Q: The target is Metallopeptidase family protein, and a 94-residue minibinder is edited against it, each round starting from the working design.
Target sequence: MQMSREEFEELVGDALDLIPAELTRIMDNVAVFVEDEPDPATPELLGLYEGIPLTERGEWYAGVLPDRITVYAGPTLRLCRNRDEAVHEVATTVVHEVAHHFGIEDHRLHELGWG
Starting binder, the first working design: SREELLRELKERILEFIKENAPDRKIAFRLRLLLNNIFIEAFRLPEESEEEFERKLDRYHEYFEKIVKEFIENDKPISYREMNEFADRFEKEVR

Predicted structure:
Amino acid sequence: MQMSREEFEELVGDALDLIPAELTRIMDNVAVFVEDEPDPATPELLGLYEGIPLTERGEWYAGVLPDRITVYAGPTLRLCRNRDEAVHEVATTVVHEVAHHFGIEDHRLHELGWG
Amino acid sequence: SREELLRELKERILEFIKENAPDRKIAFRLRLLLNNIFIEAFRLPEESEEEFERKLDRYHEYFEKIVKEFIENDKPISYREMNEFADRFEKEVR
């Protein structure tokens, strides 16, 4: 499906509202960004979790600056038939990036309703 | 140190959100906004210590003002509005 970047960002807001409280509590030091497309080498990538690189400044920033989750609009919209599916897909992308980074096992996600 | 000042500012703002946000969804979105602005505003330590401290003060004043506006007007913060805040802050700190 297709939509504007602005409409996609509103959709991301709706998806963020679906994230369980247990996960939002561990996301104290995480930021969420939107990009149109991932690296062309991985054109179907839905999301990416990154720390802030130390190579550009002093190491003391690394302990304070948040990590970054990027959600990619293009691949997400190509998978989805309608807005409701896209909302759920974005929420799933964010939840899975968080779970993988913080070592939350699949059964624990299942208990939180993400299975 | 710059790390201590940033951590102290972050803790103050997080406490302000906790005390004033009406529910957890609004609190969560405000925390995301804080984090988005931190990445954009403080990613490079090229400014002098004086400029860095001024930026901290401007960030604090700007963030509290905007948060109060959304909370007091019982107005939900959309993700788009969060991005617009980050853009405005960058322009105003310059």
The structures and binding outcomes discussed here all come from computer prediction, not from laboratory measurement. The first round pairs Asn36Lys, in the binder's helix 2, with Arg43Glu, in the loop after it. Any binding benefit?

A: Yes, a predicted benefit, and both edits are carried forward. Binder Asn36 hydrogen-bonds to the backbone of target Val32 and packs on target Phe33; Lys36 keeps only the Phe33 packing. Arg43 lies near target Arg57 with little real contact, while Glu43 forms a salt bridge with target Arg68. Swapping a like charge for an opposite one plausibly helps, though the round can't separate the two edits.

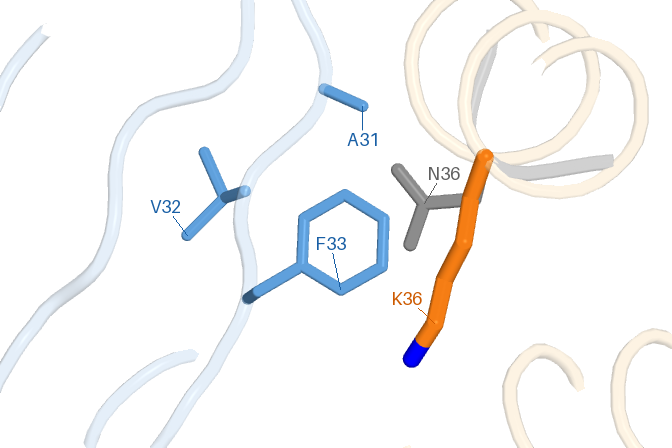
Close-up of Asn36Lys near target Ala31, Val32 and Phe33, with the old side chain in gray, the new one in orange and target residues in blue. These views use one predicted model apiece and draw its polar contacts as dashes; the description keeps to bonds found in a majority of the models.

Q: Next come Glu3Trp, early in helix 1, and Phe28Ala, in helix 2. If that variant were built, would it beat the working design?

A: Most likely not; it is predicted to fall far short. Trp3 does find contacts, hydrogen-bonding to target Tyr61 and packing on Tyr61 and Leu65, where Glu3 packs on Val64. Phe28, however, rests on target Leu16, Thr24 and Met27, and Ala28 holds none of them steadily. Alanine is probably too small to fill that space, though the edits were tried together.

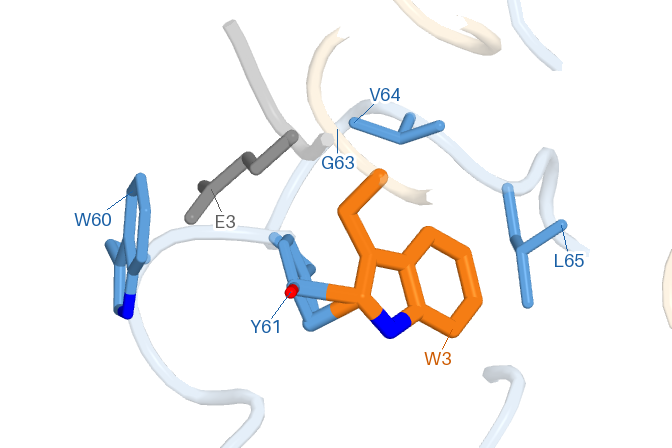
Close-up of Glu3Trp, with target Trp60, Tyr61, Gly63, Val64 and Leu65.

Q: So if I introduce Phe28Ile along with Pro45Ile, in the loop after helix 2, does binding go down?

A: Yes, it is predicted to drop a long way. In the working design Phe28 packs on target Leu16, Thr24 and Met27, and Pro45 on target Trp60. The variant's predicted placement is too uncertain to read new contacts from. Isoleucine is greasy but lacks an aromatic ring, which may matter at 28; the contacts can't settle it.

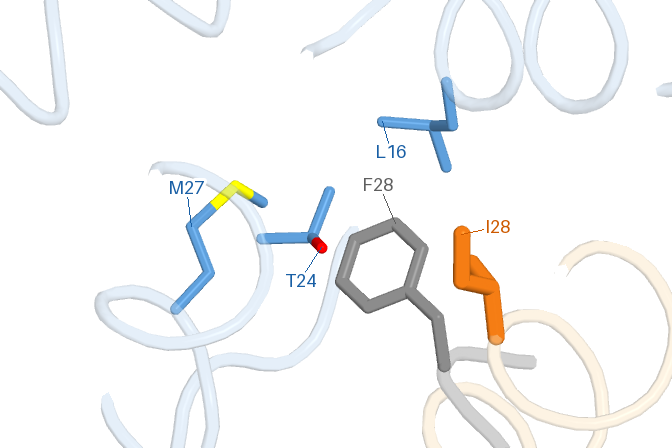
Close-up of Phe28Ile, with target Leu16, Thr24 and Met27.

Q: Take Phe28Met with Leu32Ile, one helical turn further along. Is it correct to say this variant outperforms the working design?

A: Incorrect; it is predicted to underperform. Met28 still touches target Thr24 and Met27 but loses Leu16. Ile32 keeps both of Leu32's partners, target Leu16 and Val32. Binder Arg29 even gains a salt bridge with target Asp14, while binder Glu46 loses its hydrogen bond to target Tyr61. The lost Leu16 contact may contribute, but the pairing leaves that open.

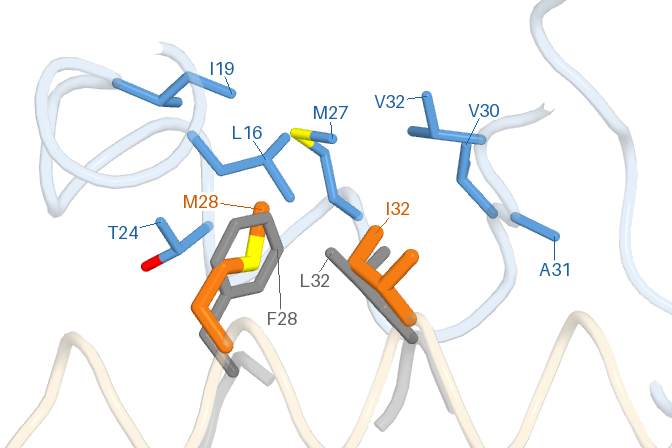
Close-up of Phe28Met and Leu32Ile, with target Leu16, Ile19, Thr24, Met27, Val30, Ala31 and Val32.

Q: Any binding benefit from Asn35Val, in helix 2, plus Tyr79Val, in helix 4?

A: None; the pair is a serious liability by prediction. Asn35 hydrogen-bonds to the backbone of target Asp28 and Val30 and packs on Asn29, Val30, Ala31 and Pro66. Tyr79 packs on target Glu9, Val12, Gly13 and Leu16. The variant has no reliable predicted pose, so its contacts are unknown. Valine's side chain can't hydrogen-bond, and it is much smaller than tyrosine, so either edit could be costly.

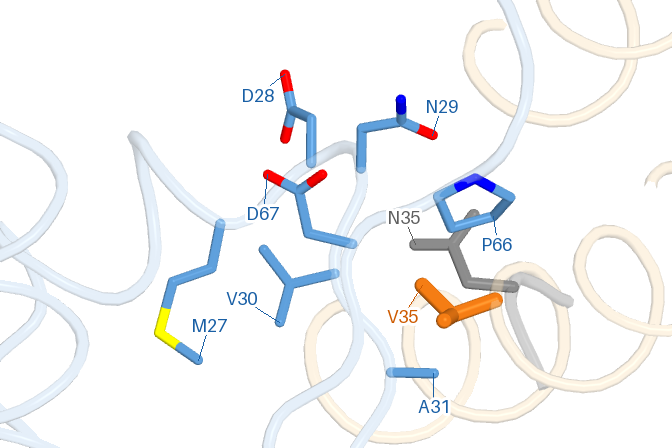
Close-up of Asn35Val, the variant laid onto the earlier design's pose, with target Met27, Asp28, Asn29, Val30, Ala31, Pro66 and Asp67.

Q: Now Leu6Ile, in helix 1, with Phe28Tyr. Would that beat the working design?

A: Probably not; the predicted loss is large. Ile6 keeps target Tyr61 and adds Val64. Tyr28 keeps only Thr24, giving up Leu16 and Met27. Nearby, binder Arg31 loses its salt bridge with target Asp28 and its hydrogen bond to the backbone of target Thr24. Tyrosine's added hydroxyl may sit poorly in a largely apolar spot.

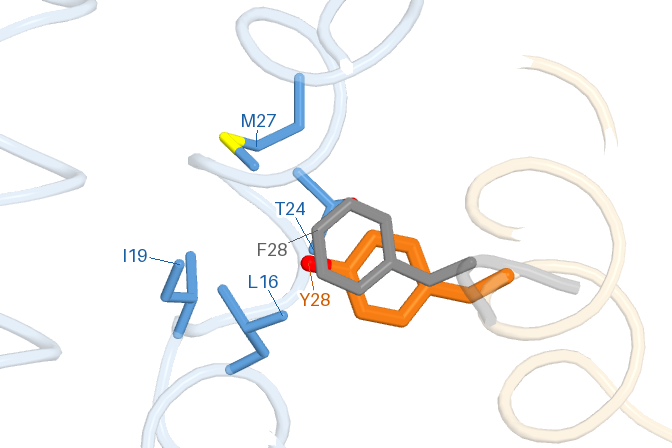
Close-up of Phe28Tyr, with target Leu16, Ile19, Thr24 and Met27.

Q: If I introduce Lys36Met and Phe38Ile, both in helix 2, does binding go down?

A: No, it is predicted to hold about steady, and the working design stays as it is. Met36 packs on target Phe33 just as Lys36 does. Ile38 keeps target Pro66 but gives up Val64 and Leu65. Elsewhere, binder Phe42 picks up Leu65 and Tyr79 picks up Val32, while Leu6 and Glu46 lose contacts with Tyr61. These gains and losses may roughly cancel.

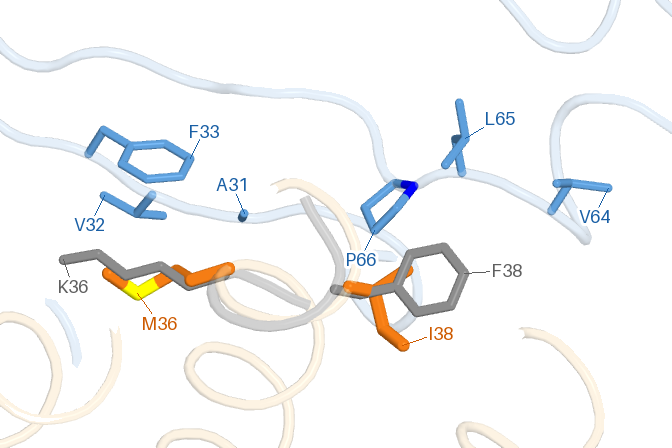
Close-up of Lys36Met and Phe38Ile, with target Ala31, Val32, Phe33, Val64, Leu65 and Pro66.

Q: Lys36Met returns, this time with Lys25Arg, near the start of helix 2. Is it correct to say this variant outperforms the working design?

A: Incorrect; predicted performance is about on par, so neither edit is kept. Lys25 packs on target Asp17, and Arg25 adds a salt bridge to it. Met36 again keeps the Phe33 packing. Glu46 loses its hydrogen bond to target Tyr61, which may offset the new salt bridge.

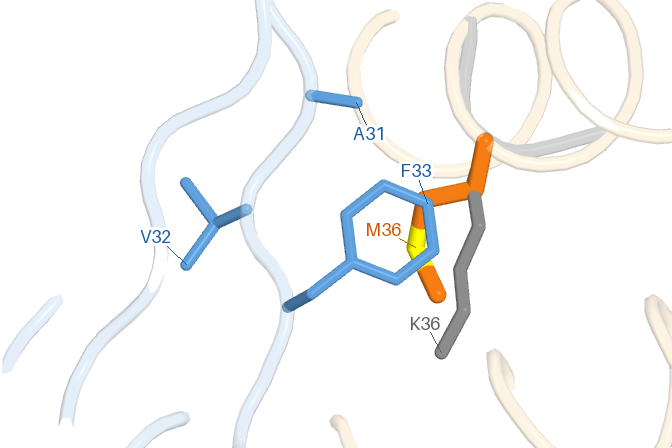
Close-up of Lys36Met, with target Ala31, Val32 and Phe33.

Q: Any binding benefit from Arg24Asn, in helix 2, with Phe52Leu, in helix 3?

A: None; it is a predicted liability. Arg24 packs on target Ala21, whereas Asn24 hydrogen-bonds to target Thr24. Phe52 only grazes target Tyr61, and Leu52 makes no lasting contact. Binder Leu6, Leu32 and Phe38 also lose packing on target Tyr61, Leu16 and Leu65 respectively. That wider loss of apolar contact may explain the result better than either edited residue does.

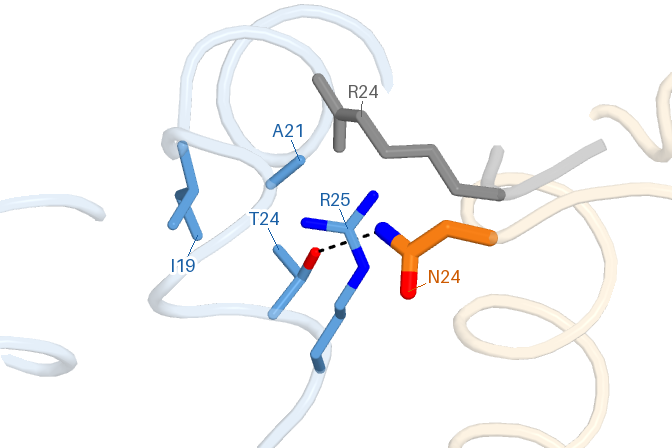
Close-up of Arg24Asn, with target Ile19, Ala21, Thr24 and Arg25.

Q: Consider Arg29Gln and Lys36Ser, both in helix 2. Would the variant beat the working design?

A: Probably not; it is predicted to fall short. Arg29 forms a salt bridge with target Asp17, which uncharged Gln29 merely brushes. Lys36 packs on target Phe33, and the shorter Ser36 only skims that area. Binder Lys25 takes up a salt bridge with Asp17, evidently not enough to compensate. Lost charge and lost reach are both plausible causes.

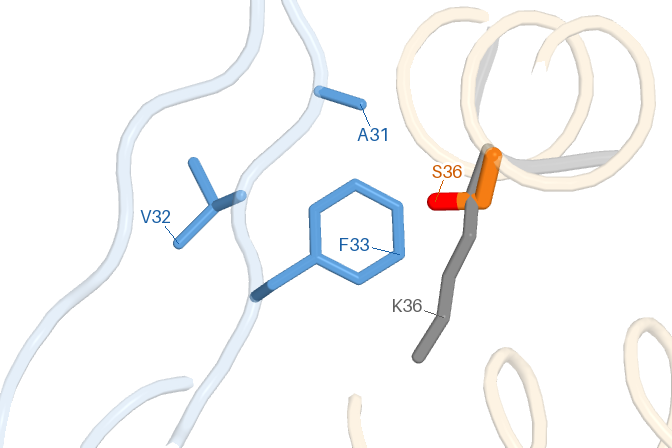
Close-up of Lys36Ser, with target Ala31, Val32 and Phe33.

Q: If I introduce Ile39Tyr, in helix 2, and Phe52Gly, in helix 3, does binding go down?

A: Yes, a drop is predicted. The contacts don't explain it well: Tyr39 still packs on target Phe33, Pro66 and Arg68, exactly as Ile39 does. Gly52 gives up only Phe52's faint touch on target Tyr61. Binder Arg7 loses its packing on target Val64, while binder Glu40 gains some on Phe33.

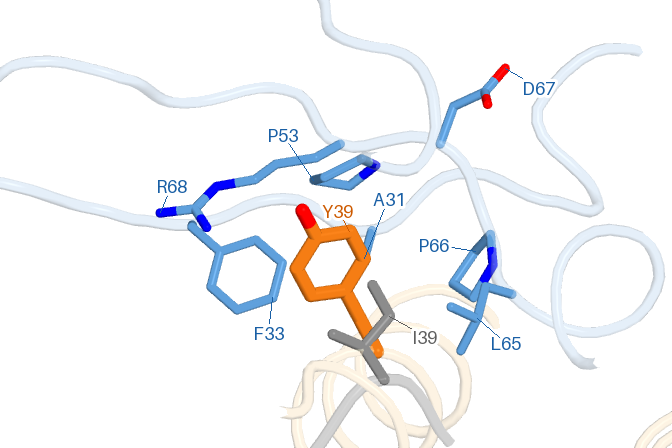
Close-up of Ile39Tyr, with target Ala31, Phe33, Pro53, Leu65, Pro66, Asp67 and Arg68.

Q: Phe28Lys now joins Arg80Ile, in helix 4. Is it correct to say this variant outperforms the working design?

A: Incorrect; it is predicted to underperform badly. Lys28 gains hydrogen bonds to the backbone of target Leu16 and Ile19 but packs only on Thr24, losing Leu16 and Met27. Ile80 packs on target Glu6 and Glu10 but can't keep Arg80's salt bridge with Glu10. A charge replacing an aromatic ring, and an apolar residue facing acids, both look unfavorable.

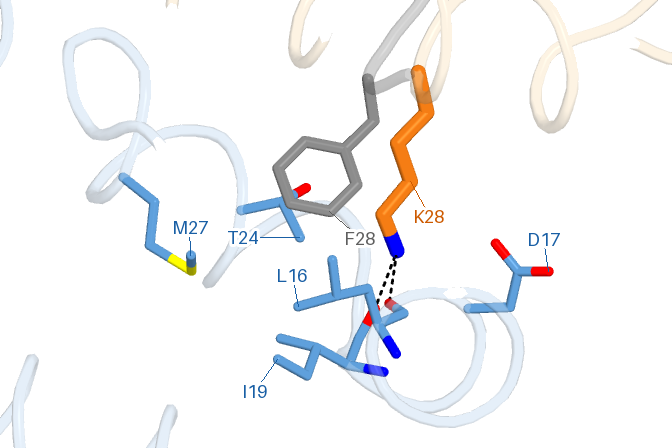
Close-up of Phe28Lys, with target Leu16, Asp17, Ile19, Thr24 and Met27.

Q: Any binding benefit from Phe38Leu, in helix 2, with Phe52Glu, in helix 3?

A: None; the prediction is a loss. Leu38 keeps target Pro66 but not Val64 or Leu65, and Glu52 holds no steady contact. Binder Lys10 also loses its hydrogen bond to the backbone of target Val64. Smaller Leu38 may cover less surface, yet Ile38 narrowed in the same way in a round that came out even, so the cause stays uncertain.

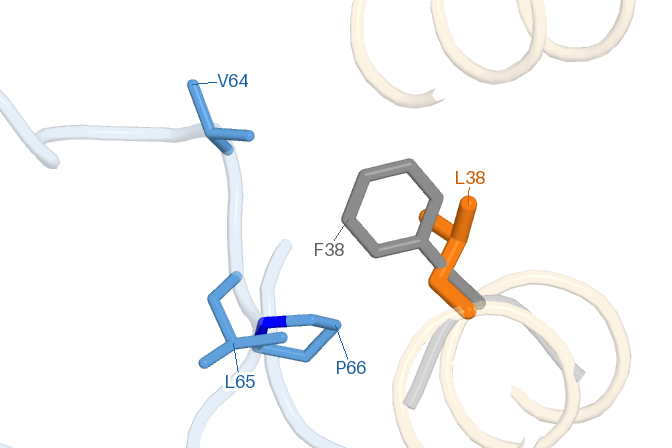
Close-up of Phe38Leu, with target Val64, Leu65 and Pro66.

Q: What about Leu14Phe, in helix 1, with Ile39Asp, in helix 2? Would that variant beat the working design?

A: Probably not; it is predicted to fall far short. Leu14 sits close to target Asp28 without much contact, while Ile39 packs on target Phe33, Pro66 and Arg68. No trustworthy pose emerges for the variant. Asp39 could in principle attract Arg68, but a charged side chain probably suits Phe33 and Pro66 poorly.

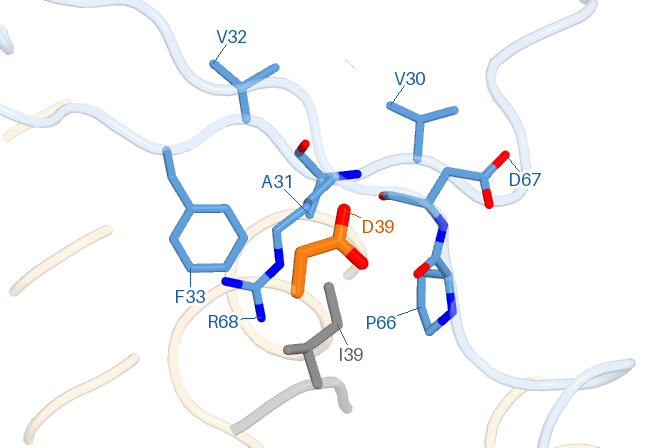
Close-up of Ile39Asp, the variant laid onto the earlier design's pose, with target Val30, Ala31, Val32, Phe33, Pro66, Asp67 and Arg68.

Q: If I introduce Arg7Lys, in helix 1, and Phe38Arg, in helix 2, does binding go down?

A: Yes, steeply, by prediction. Arg7 packs on target Val64, and Phe38 on Val64, Leu65 and Pro66. The model can't place the variant with confidence, so nothing can be said of its new contacts. Putting a charge against the apolar trio at 38 is a likely problem, though Arg7Lys came with it.

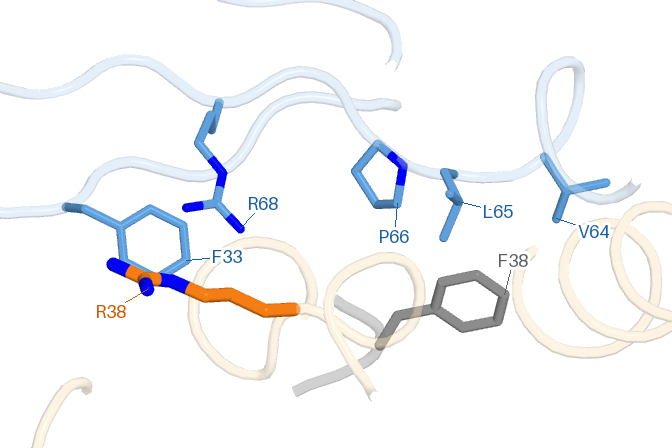
Close-up of Phe38Arg, the variant laid onto the earlier design's pose, with target Phe33, Val64, Leu65, Pro66 and Arg68.

Q: Lys25Arg comes back, now with Asn83Val, in helix 4. Is it correct to say this variant outperforms the working design?

A: Correct; it is predicted to outperform it, and both edits are carried forward. Arg25 keeps Lys25's packing on target Asp17 and adds a salt bridge. Val83 packs on target Glu9, where Asn83 hydrogen-bonds to it. The added charge pairing may help, but Lys25Arg came out even beside Lys36Met, so the credit can't be assigned.

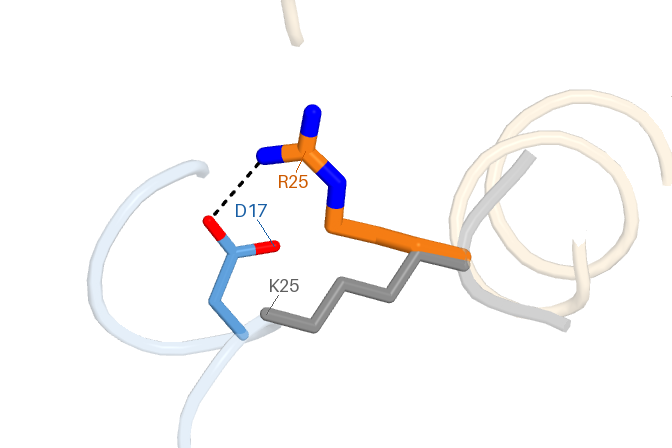
Close-up of Lys25Arg, with target Asp17.

Q: Any binding benefit from Arg29Lys and Glu40Ser, both in helix 2?

A: Yes, a predicted benefit, and both edits join the working design. Lys29 retains all of Arg29's contacts: the salt bridge with target Asp17, the hydrogen bond to the backbone of Gly13 and the packing on Gly13. Ser40 gives up Glu40's slight touch on target Phe33. Binder Lys18 gains a salt bridge with target Asp28, while Arg25 loses its own with Asp17. The contacts alone don't clearly account for the gain.

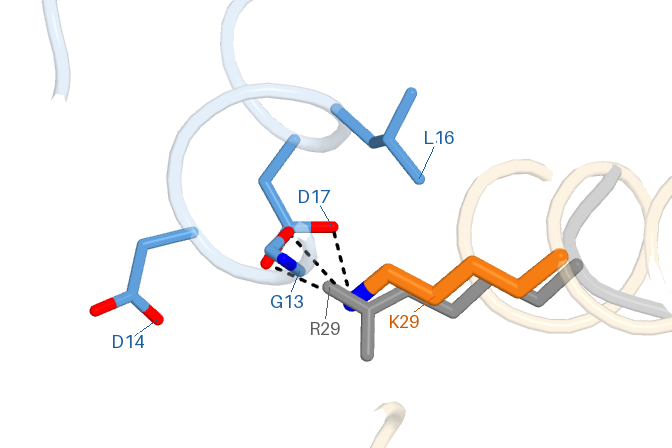
Close-up of Arg29Lys, with target Gly13, Asp14, Leu16 and Asp17.

Q: Where does that leave the working design?

A: This last version is the overall best, predicted to bind far better than the starting binder. It carries Lys25Arg, Arg29Lys, Asn36Lys, Glu40Ser, Arg43Glu and Asn83Val.
Final binder: SREELLRELKERILEFIKENAPDRRIAFKLRLLLNKIFISAFELPEESEEEFERKLDRYHEYFEKIVKEFIENDKPISYREMVEFADRFEKEVR

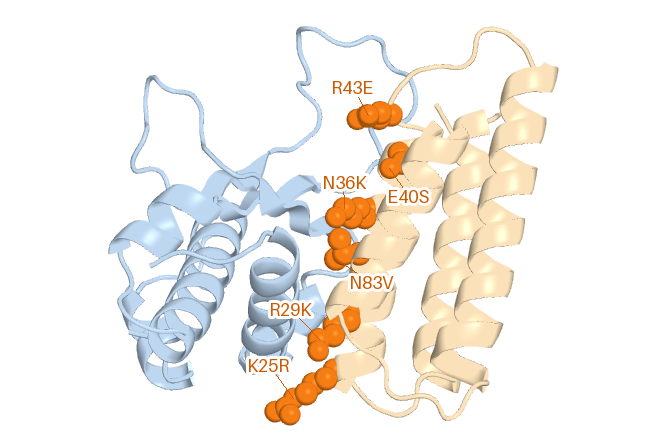
The whole final complex, with the target in pale blue, the binder in pale orange and the side chains that differ from the start as orange spheres.

Q: What, then, does this target want from a binder?

A: The predictions favor a helix 2 that alternates greasy and charged contacts. Position 28 wants phenylalanine against target Leu16, Thr24 and Met27: alanine, isoleucine, methionine, tyrosine and lysine all appear in losing variants, methionine in the mildest loss, though always beside another edit. Position 38 favors an apolar side chain against Val64, Leu65 and Pro66. Phenylalanine is the safe choice, isoleucine came out even in its pairing, and arginine is best avoided. At 39, isoleucine is favored over tyrosine and, more strongly, aspartate.

Position 29 wants a positive charge for target Asp17; lysine and arginine both serve, while glutamine appears in a loss. Arginine is reasonable at 25. Position 36 favors a side chain long enough to pack on Phe33, such as lysine or methionine, rather than serine. Keeping Asn35 and Tyr79 looks prudent, though they were only changed together.

At the edges, charges should oppose the target's: glutamate at 43 toward Arg68, arginine at 80 toward Glu10. Valine at 83 is acceptable against Glu9. What to avoid, above all, is shrinking or charging the apolar contacts at 28 and 38. Because every round changed two residues, these remain leanings, not isolated effects.